Substitutions in a nanobody designed against a Rap1a immunity protein domain

The target is a Rap1a immunity protein domain-containing protein from Pseudomonadota.

Target sequence: MLYFMLSVITLMTSSTADLRAEGRTARIVGLGAATCKQFNGDVALSPMVRRDYLAWAQGFMSGIILSRPPGVDEGLDLNPATFDLVTQLRFLEDHCARNEALDFCEAVEALYKRLRLEGKT

Starting nanobody, numbered sequentially along the chain: EVQLVESGGGLVQAGGSLRLSCAASGFTYSFASMGWYRQAPGKQRVVVASINSLGFTEYPDSVKGRFTISRDNAKNTVYLQMNSLKPEDTAVYYCAKVEYGYGRKTHWGQGTQVTVSS

Folding the sequences together gives this model.
Amino acid sequence: MLYFMLSVITLMTSSTADLRAEGRTARIVGLGAATCKQFNGDVALSPMVRRDYLAWAQGFMSGIILSRPPGVDEGLDLNPATFDLVTQLRFLEDHCARNEALDFCEAVEALYKRLRLEGKT
Amino acid sequence: EVQLVESGGGLVQAGGSLRLSCAASGFTYSFASMGWYRQAPGKQRVVVASINSLGFTEYPDSVKGRFTISRDNAKNTVYLQMNSLKPEDTAVYYCAKVEYGYGRKTHWGQGTQVTVSS
């Protein structure tokens, strides 16, 4: 008799949570939560991170389209030949250079607006 | 430099309405996400409305249907329309630029007092 069962099943049931999300609406995770200054600084330090930031941007804009009411922005092309990914990346870098205090996700929202204009014939 | 000036608070009877205004400077307002927050005596400051640059809004259940956030980008101003006010809405109300990165310090204005009498 006697083996000692070290049951570590302390499930943390306290959903503690975030009972005090004081002053913040922290609903953006990943690269979109970086500041514009950080984005451009990261790109200057290691240009390969452009791919990571662009991938995040594409995912976020796809989520925006899926969240719109039916008929709103339906069929919007996020990669039009007239404003290709290289041009989109330049847009983000230029926008962030002029708006260093914004978050990268906010620059992506500006890109989304710009792509909407491009989609109008 | 970020500056935020709230206005429009005051004393109002339960069931009444108020409209708060927030003038902002020091950043490109039309590109930013903005929020209204409130702090009742002895309580933590909590969000009651937010709006992003695409016009998406969010509200906690306690004010949903009664409060409406809107923005006027030409005037660099965000508004909070508060209807059907209850004594529980009594607080100092603050506007702020939403900061999405964890650990970043929010810049607060002085706030505007809203008092709802029963």
């Amino acid at each position: 008799m006697l083996y000692f069962m070290l049951s570590v099943i302390t499930l943390m049931t306290s959903s503690t949570a975030d009972l005090r999300a004081e002053g913040r609406t922290a609903r953006i995770v990943g690269l979109g939560a970086a500041t514009c200054k950080q984005f451009n600084g990261d790109v200057a330090l290691s240009p390969m991170v452009r791919r990571d930031y662009l991938a995040w941007a594409q995912g976020f804009m796809s989520g925006i389209i899926l969240s719109r009411p039916p008929g709103v922005d339906e069929g919007l092309d996020l990669n039009p030949a007239t404003f290709d990914l290289v041009t989109q990346l330049r847009f983000l870098e230029d926008h962030c250079a002029r708006n260093e205090a914004l978050d990268f996700c906010e620059a992506v929202e500006a890109l989304y607006k710009r792509l909407r204009l491009e989609g109008k014939t | 430099e970020v500056q935020l000036v709230e206005s429009g608070g005051g004393l109002v009877q339960a069931g009444g309405s108020l409209r708060l205004s927030c003038a902002a400077s020091g950043f490109t307002y039309s590109f930013a996400s903005m929020g209204w927050y409130r702090q009742a005596p002895g309580k933590q400051r909590v969000v009651v409305a937010s709006i992003n640059s695409l016009g998406f809004t969010e509200y906690p259940d306690s004010v949903k249907g009664r409060f409406t956030i809107s923005r006027d980008n030409a005037k660099n101003t965000v508004y909070l329309q508060m209807n059907s006010l209850k004594p529980e809405d009594t607080a100092v109300y603050y506007c702020a630029k939403v900061e999405y990165g964890y650990g970043r310090k929010t810049h607060w204005g002085q706030g505007t007092q809203v008092t709802v009498s029963s």

All structures and binding effects described here are computed, not measured.

Trial 1. The nanobody substitutions E58Q, E99S and G101S are together predicted to boost binding over the starting design, and the variant becomes the baseline. E99S removes a negative charge beside target D103, and the backbone at binder position 101 now hydrogen-bonds to that aspartate. These changes may outweigh the salt bridge to target R27 that E58Q gives up.

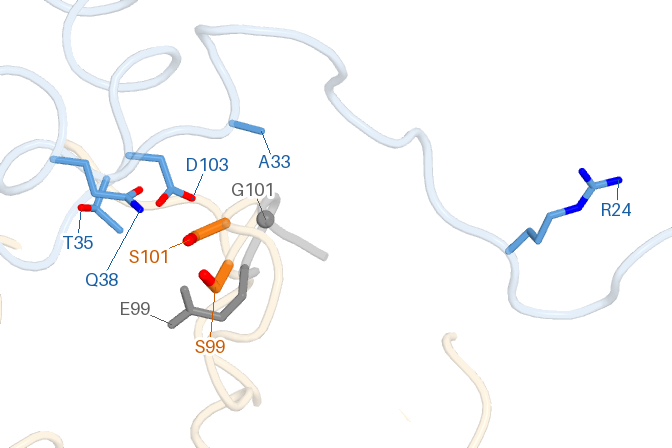
G101S and E99S near target A33 and D103, with old side chains gray, new ones orange and target residues blue. These views use one predicted model apiece and draw its polar contacts as dashes; a bond that most other predictions lack is treated as absent in the text.

Trial 2. S33N, L54M and Y100K are strongly disfavored by the calculation. No reliable complex emerges, leaving only the old contacts as clues. Binder S33 hydrogen-bonds to target E106, while binder L54 and Y100 cover nonpolar surface at target I64 and I28, respectively. Lysine may suit such a surface poorly.

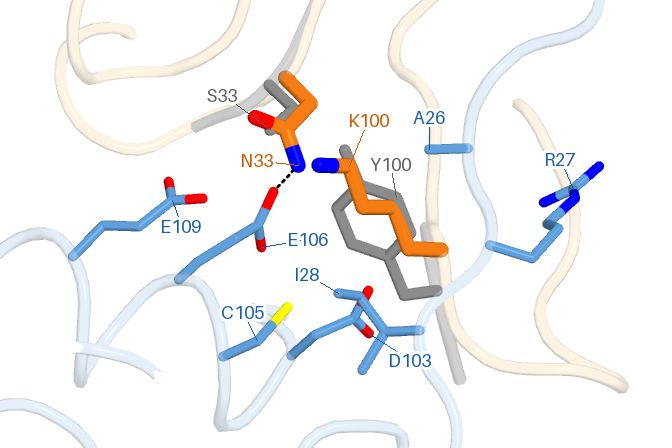
Y100K and S33N with target I28, D103, C105 and E106.

Trial 3. N52H, S53Y and F56R give a large predicted loss, with an uncertain binding mode. In the baseline, binder N52 and S53 both hydrogen-bond to target E109, an arrangement that bulky rings could disrupt. F56R would also bring a positive charge toward target R68.

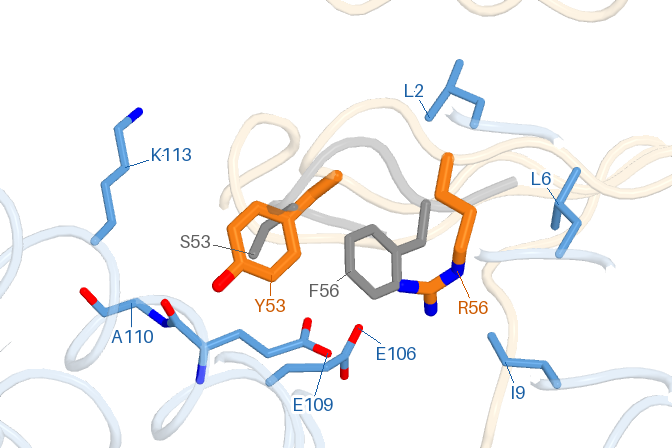
S53Y and F56R with target E106, E109 and K113.

Trial 4. S33W with S53V comes out far behind in the prediction. The variant cannot be placed with confidence, but both substitutions remove hydroxyls that hydrogen-bond to the target, at E106 and E109. This acidic helix face probably prefers small polar partners.

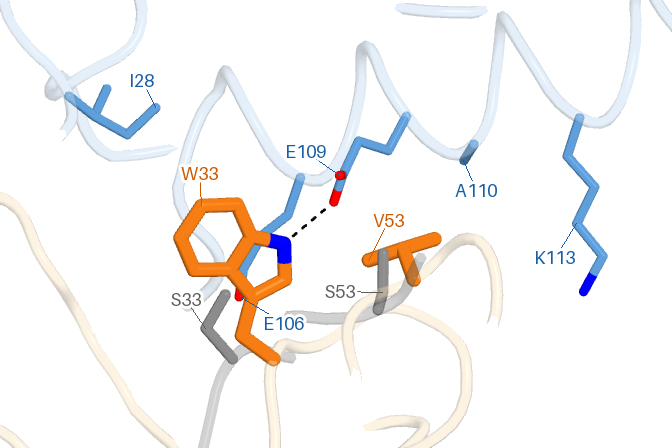
S33W and S53V with target E106, E109 and K113.

Trial 5. F31D and A32S are predicted to be beneficial and join the baseline. Binder F31 lies against target H95, N99 and L102, whereas the aspartate keeps the L102 contact, hydrogen-bonds to H95 and forms a salt bridge with target K113. Binder residue 32 only grazes the target in either form. Charge pairing is a plausible explanation, although neither substitution is tested alone.

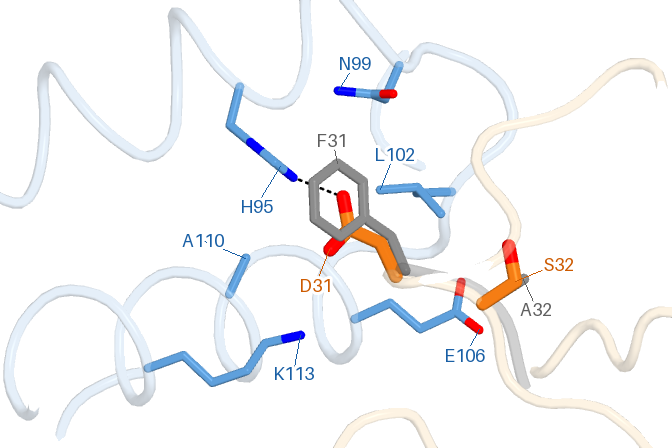
F31D and A32S with target H95, L102 and K113.

Trial 6. The calculation disfavors Y29F, Y100F and Y102L. Binder F100 preserves the tyrosine's contacts with target I28, D103 and C105, and binder position 29 makes no lasting contact before or after. The cost may arise because Y102L gives up packing against target A33 and binder Q58 loses its hold on target A26.

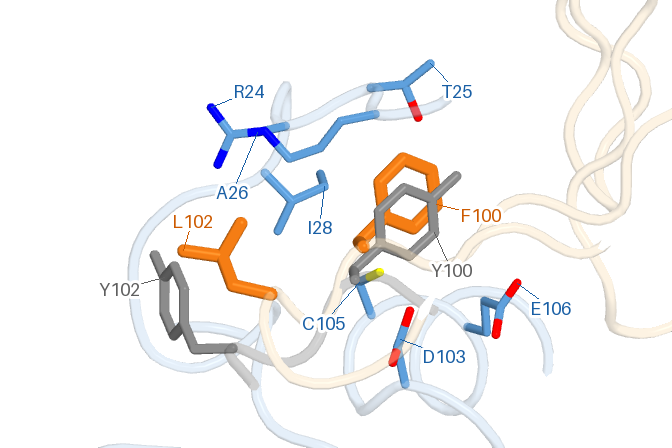
Y100F and Y102L with target R24, I28, D103 and C105.

Trial 7. N52D, Q58E and S101G are predicted to diminish binding greatly, and the complex is poorly defined. N52D puts a carboxylate where an amide hydrogen-bonds to target E109, so repulsion is likely. The other two substitutions restore starting residues, and Q58E may cost a hydrogen bond to the backbone of target A26.

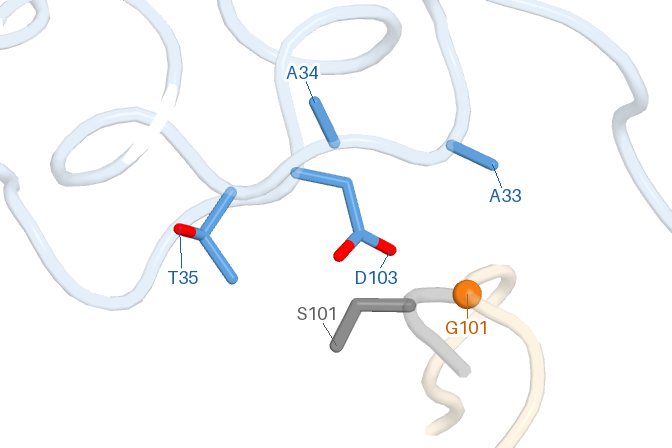
S101G with target A33, A34, T35 and D103.

Trial 8. The reversions D31F, Q58E and S101G produce a large predicted loss. No dependable structure results, but phenylalanine cannot retain the salt bridge to target K113. Q58E and S101G also appear in trial 7, so they may contribute to both losses.

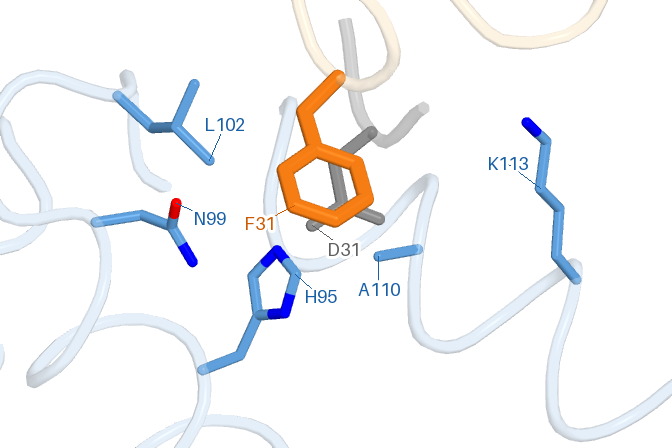
D31F with target H95, N99, L102 and K113.

Trial 9. Y100F, Y102L and K105G come out ahead in the prediction and are carried forward. The nanobody shifts: its F100 now rests on target T25 and pairs backbone to backbone with target I28. Binder L54 gains a backbone hydrogen bond to target R68, and binder F56 adds packing against target I64 and S67, while contacts with target A26 and T35 are lost. This variant differs from that of trial 6 only in keeping Y29 and carrying K105G. Neither binder position steadily touches the target, so the effect is presumably indirect, perhaps through loop conformation.

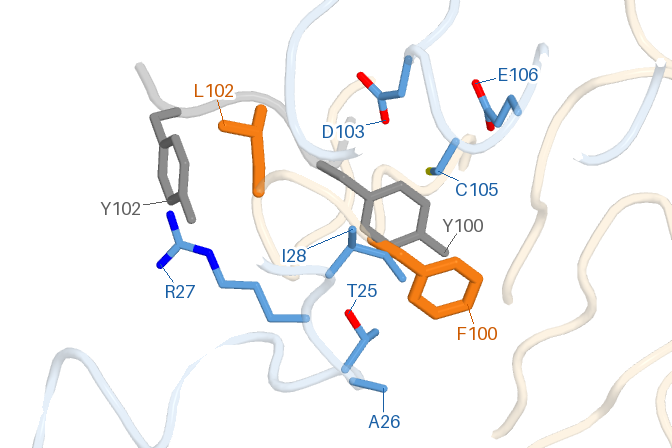
Y100F and Y102L with target T25, R27 and I28.

Trial 10. L54K, S99H and S101M are predicted to be highly deleterious and leave the nanobody's placement unresolved. Baseline L54 nestles among target I64, E109, Y112 and K113, where a lysine could be partly buried near a like charge. Binder S99 and S101 both hydrogen-bond to target D103, and larger residues may crowd that site.

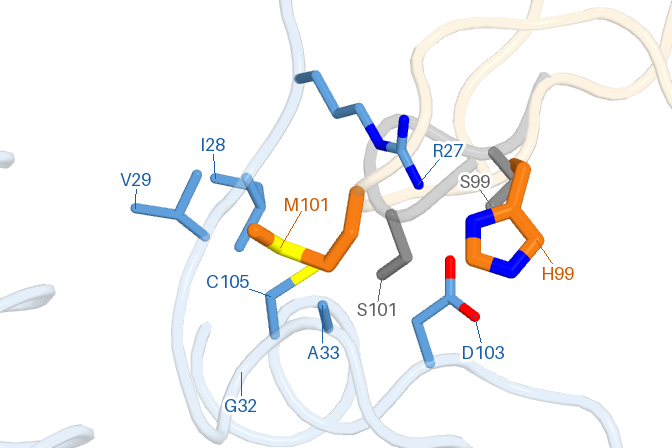
S101M and S99H, overlaid on the baseline pose, with target R27, A33 and D103.

Trial 11. S30Q, D31N and F100L fall far behind in the prediction. Binder Q30 and L100 keep their backbone hydrogen bonds, and binder N31 still bonds to target H95, but the salt bridge to target K113 disappears. The charge at binder position 31 may therefore matter, although hydrogen bonds from binder L54 and S99 are lost too.

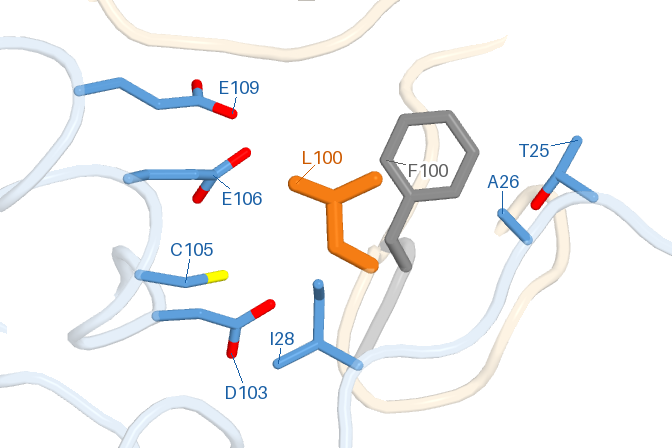
F100L with target T25, I28, D103 and C105.

Trial 12. The calculation strongly disfavors S33R, L54W and F56E and settles on no clear complex. Arginine could in principle pair with target E106, but may be too long for the serine's place. Tryptophan may overfill the leucine's site, and glutamate removes a ring that lies against target I64, S67 and R68.

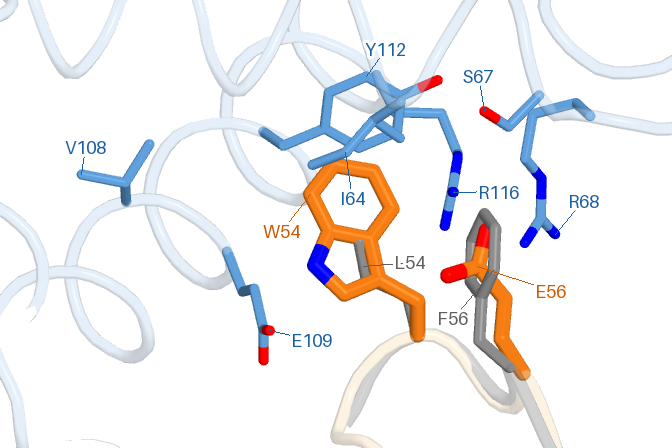
L54W and F56E, overlaid on the baseline pose, with target I64, S67, R68 and Y112.

Trial 13. S53G, S101D and G103L bring a large predicted loss, without a trustworthy structure. S53G removes a hydroxyl bonded to target E109, and S101D sets an acid beside target D103. The backbone of binder G103 hydrogen-bonds to target T25, a close approach that leucine could obstruct.

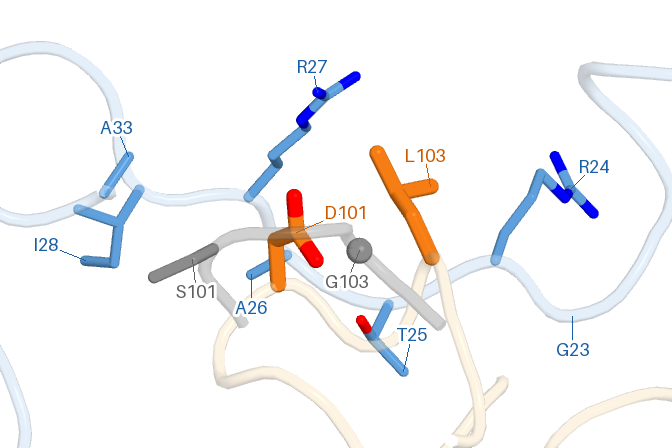
S101D and G103L, overlaid on the baseline pose, with target T25, R27 and A33.

Trial 14. S99H with F100Q is predicted to be deleterious. Binder H99 retains the hydrogen bond to target D103, while binder Q100 keeps the backbone pairing with target I28 and adds a bond to target E109. Some packing on target T25 and D103 is lost, but the contacts do not clearly explain the result.

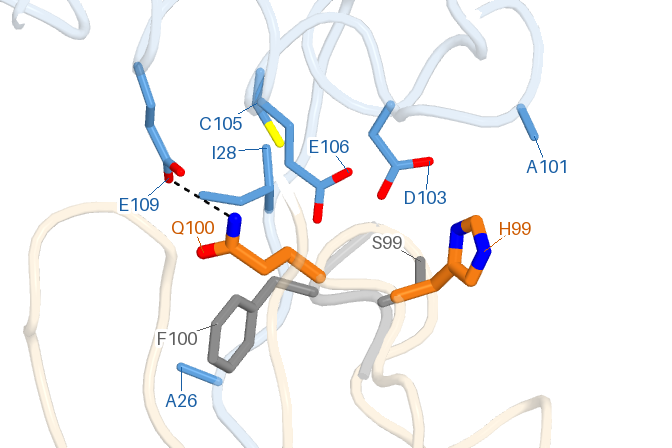
F100Q and S99H with target I28, D103, C105 and E109.

Trial 15. T28N, D31R and F100E are predicted to diminish binding sharply. Binder N28 preserves the hydrogen bond to target N99. However, D31R turns the salt bridge with target K113 into a meeting of positive charges, and F100E places an acid near target E106 and E109. Repulsion at both sites is the likely cause.

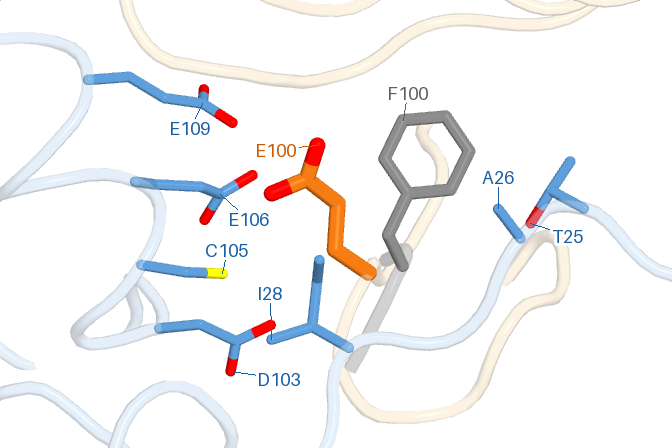
F100E with target I28, C105, E106 and E109.

Trial 16. L54F, S99N and S101K are heavily disfavored by the calculation. Binder F54 packs against the same residues as the leucine but loses its backbone bond to target R68. Binder positions 99 and 101 both stop hydrogen-bonding to target D103, and the lysine forms no salt bridge in return. Binder D31 also loses its pairing with target K113, suggesting a disturbance across the interface.

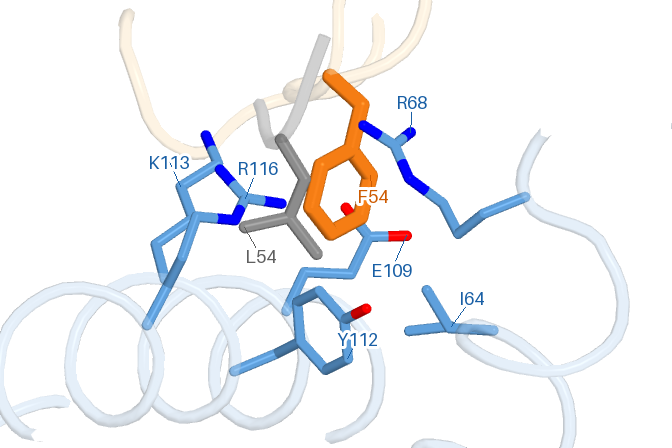
L54F with target I64, R68, Y112 and K113.

The best design is that of trial 9, which carries F31D, A32S, E58Q, E99S, Y100F, G101S, Y102L and K105G. It comes out far ahead of the starting nanobody in the prediction, with a confidently modelled interface.

Final sequence: EVQLVESGGGLVQAGGSLRLSCAASGFTYSDSSMGWYRQAPGKQRVVVASINSLGFTQYPDSVKGRFTISRDNAKNTVYLQMNSLKPEDTAVYYCAKVSFSLGRGTHWGQGTQVTVSS

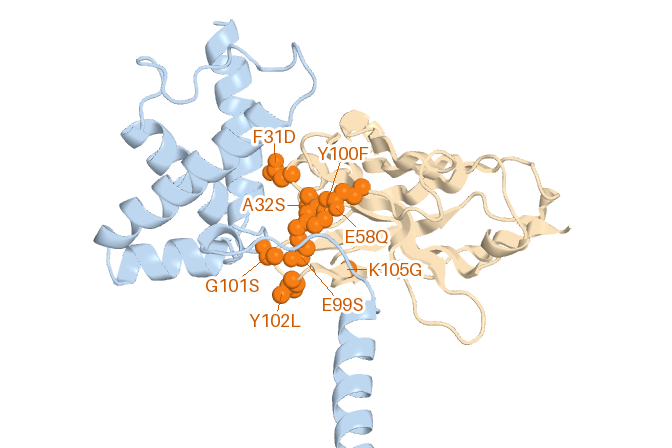
The final complex, with the target pale blue, the nanobody pale orange and side chains that differ from the start as orange spheres.

The predictions favor small, neutral hydrogen-bonding residues facing the target's acids: binder S33 at target E106, binder N52 and S53 at target E109, and binder S99 and S101 at target D103. They favor an aspartate at binder position 31, beside target H95 and K113, and nonpolar packing by binder L54 and F56 around target I64. An aromatic residue at binder position 100 and glycine at 103 suit the target loop from T25 to I28, which is held largely through backbone hydrogen bonds. Because substitutions are always tested in groups, these individual preferences remain inferences. The calculations argue against acids near target D103, E106 or E109, positive charges near target K113 or R68, and bulky replacements for the binder's interface serines or L54.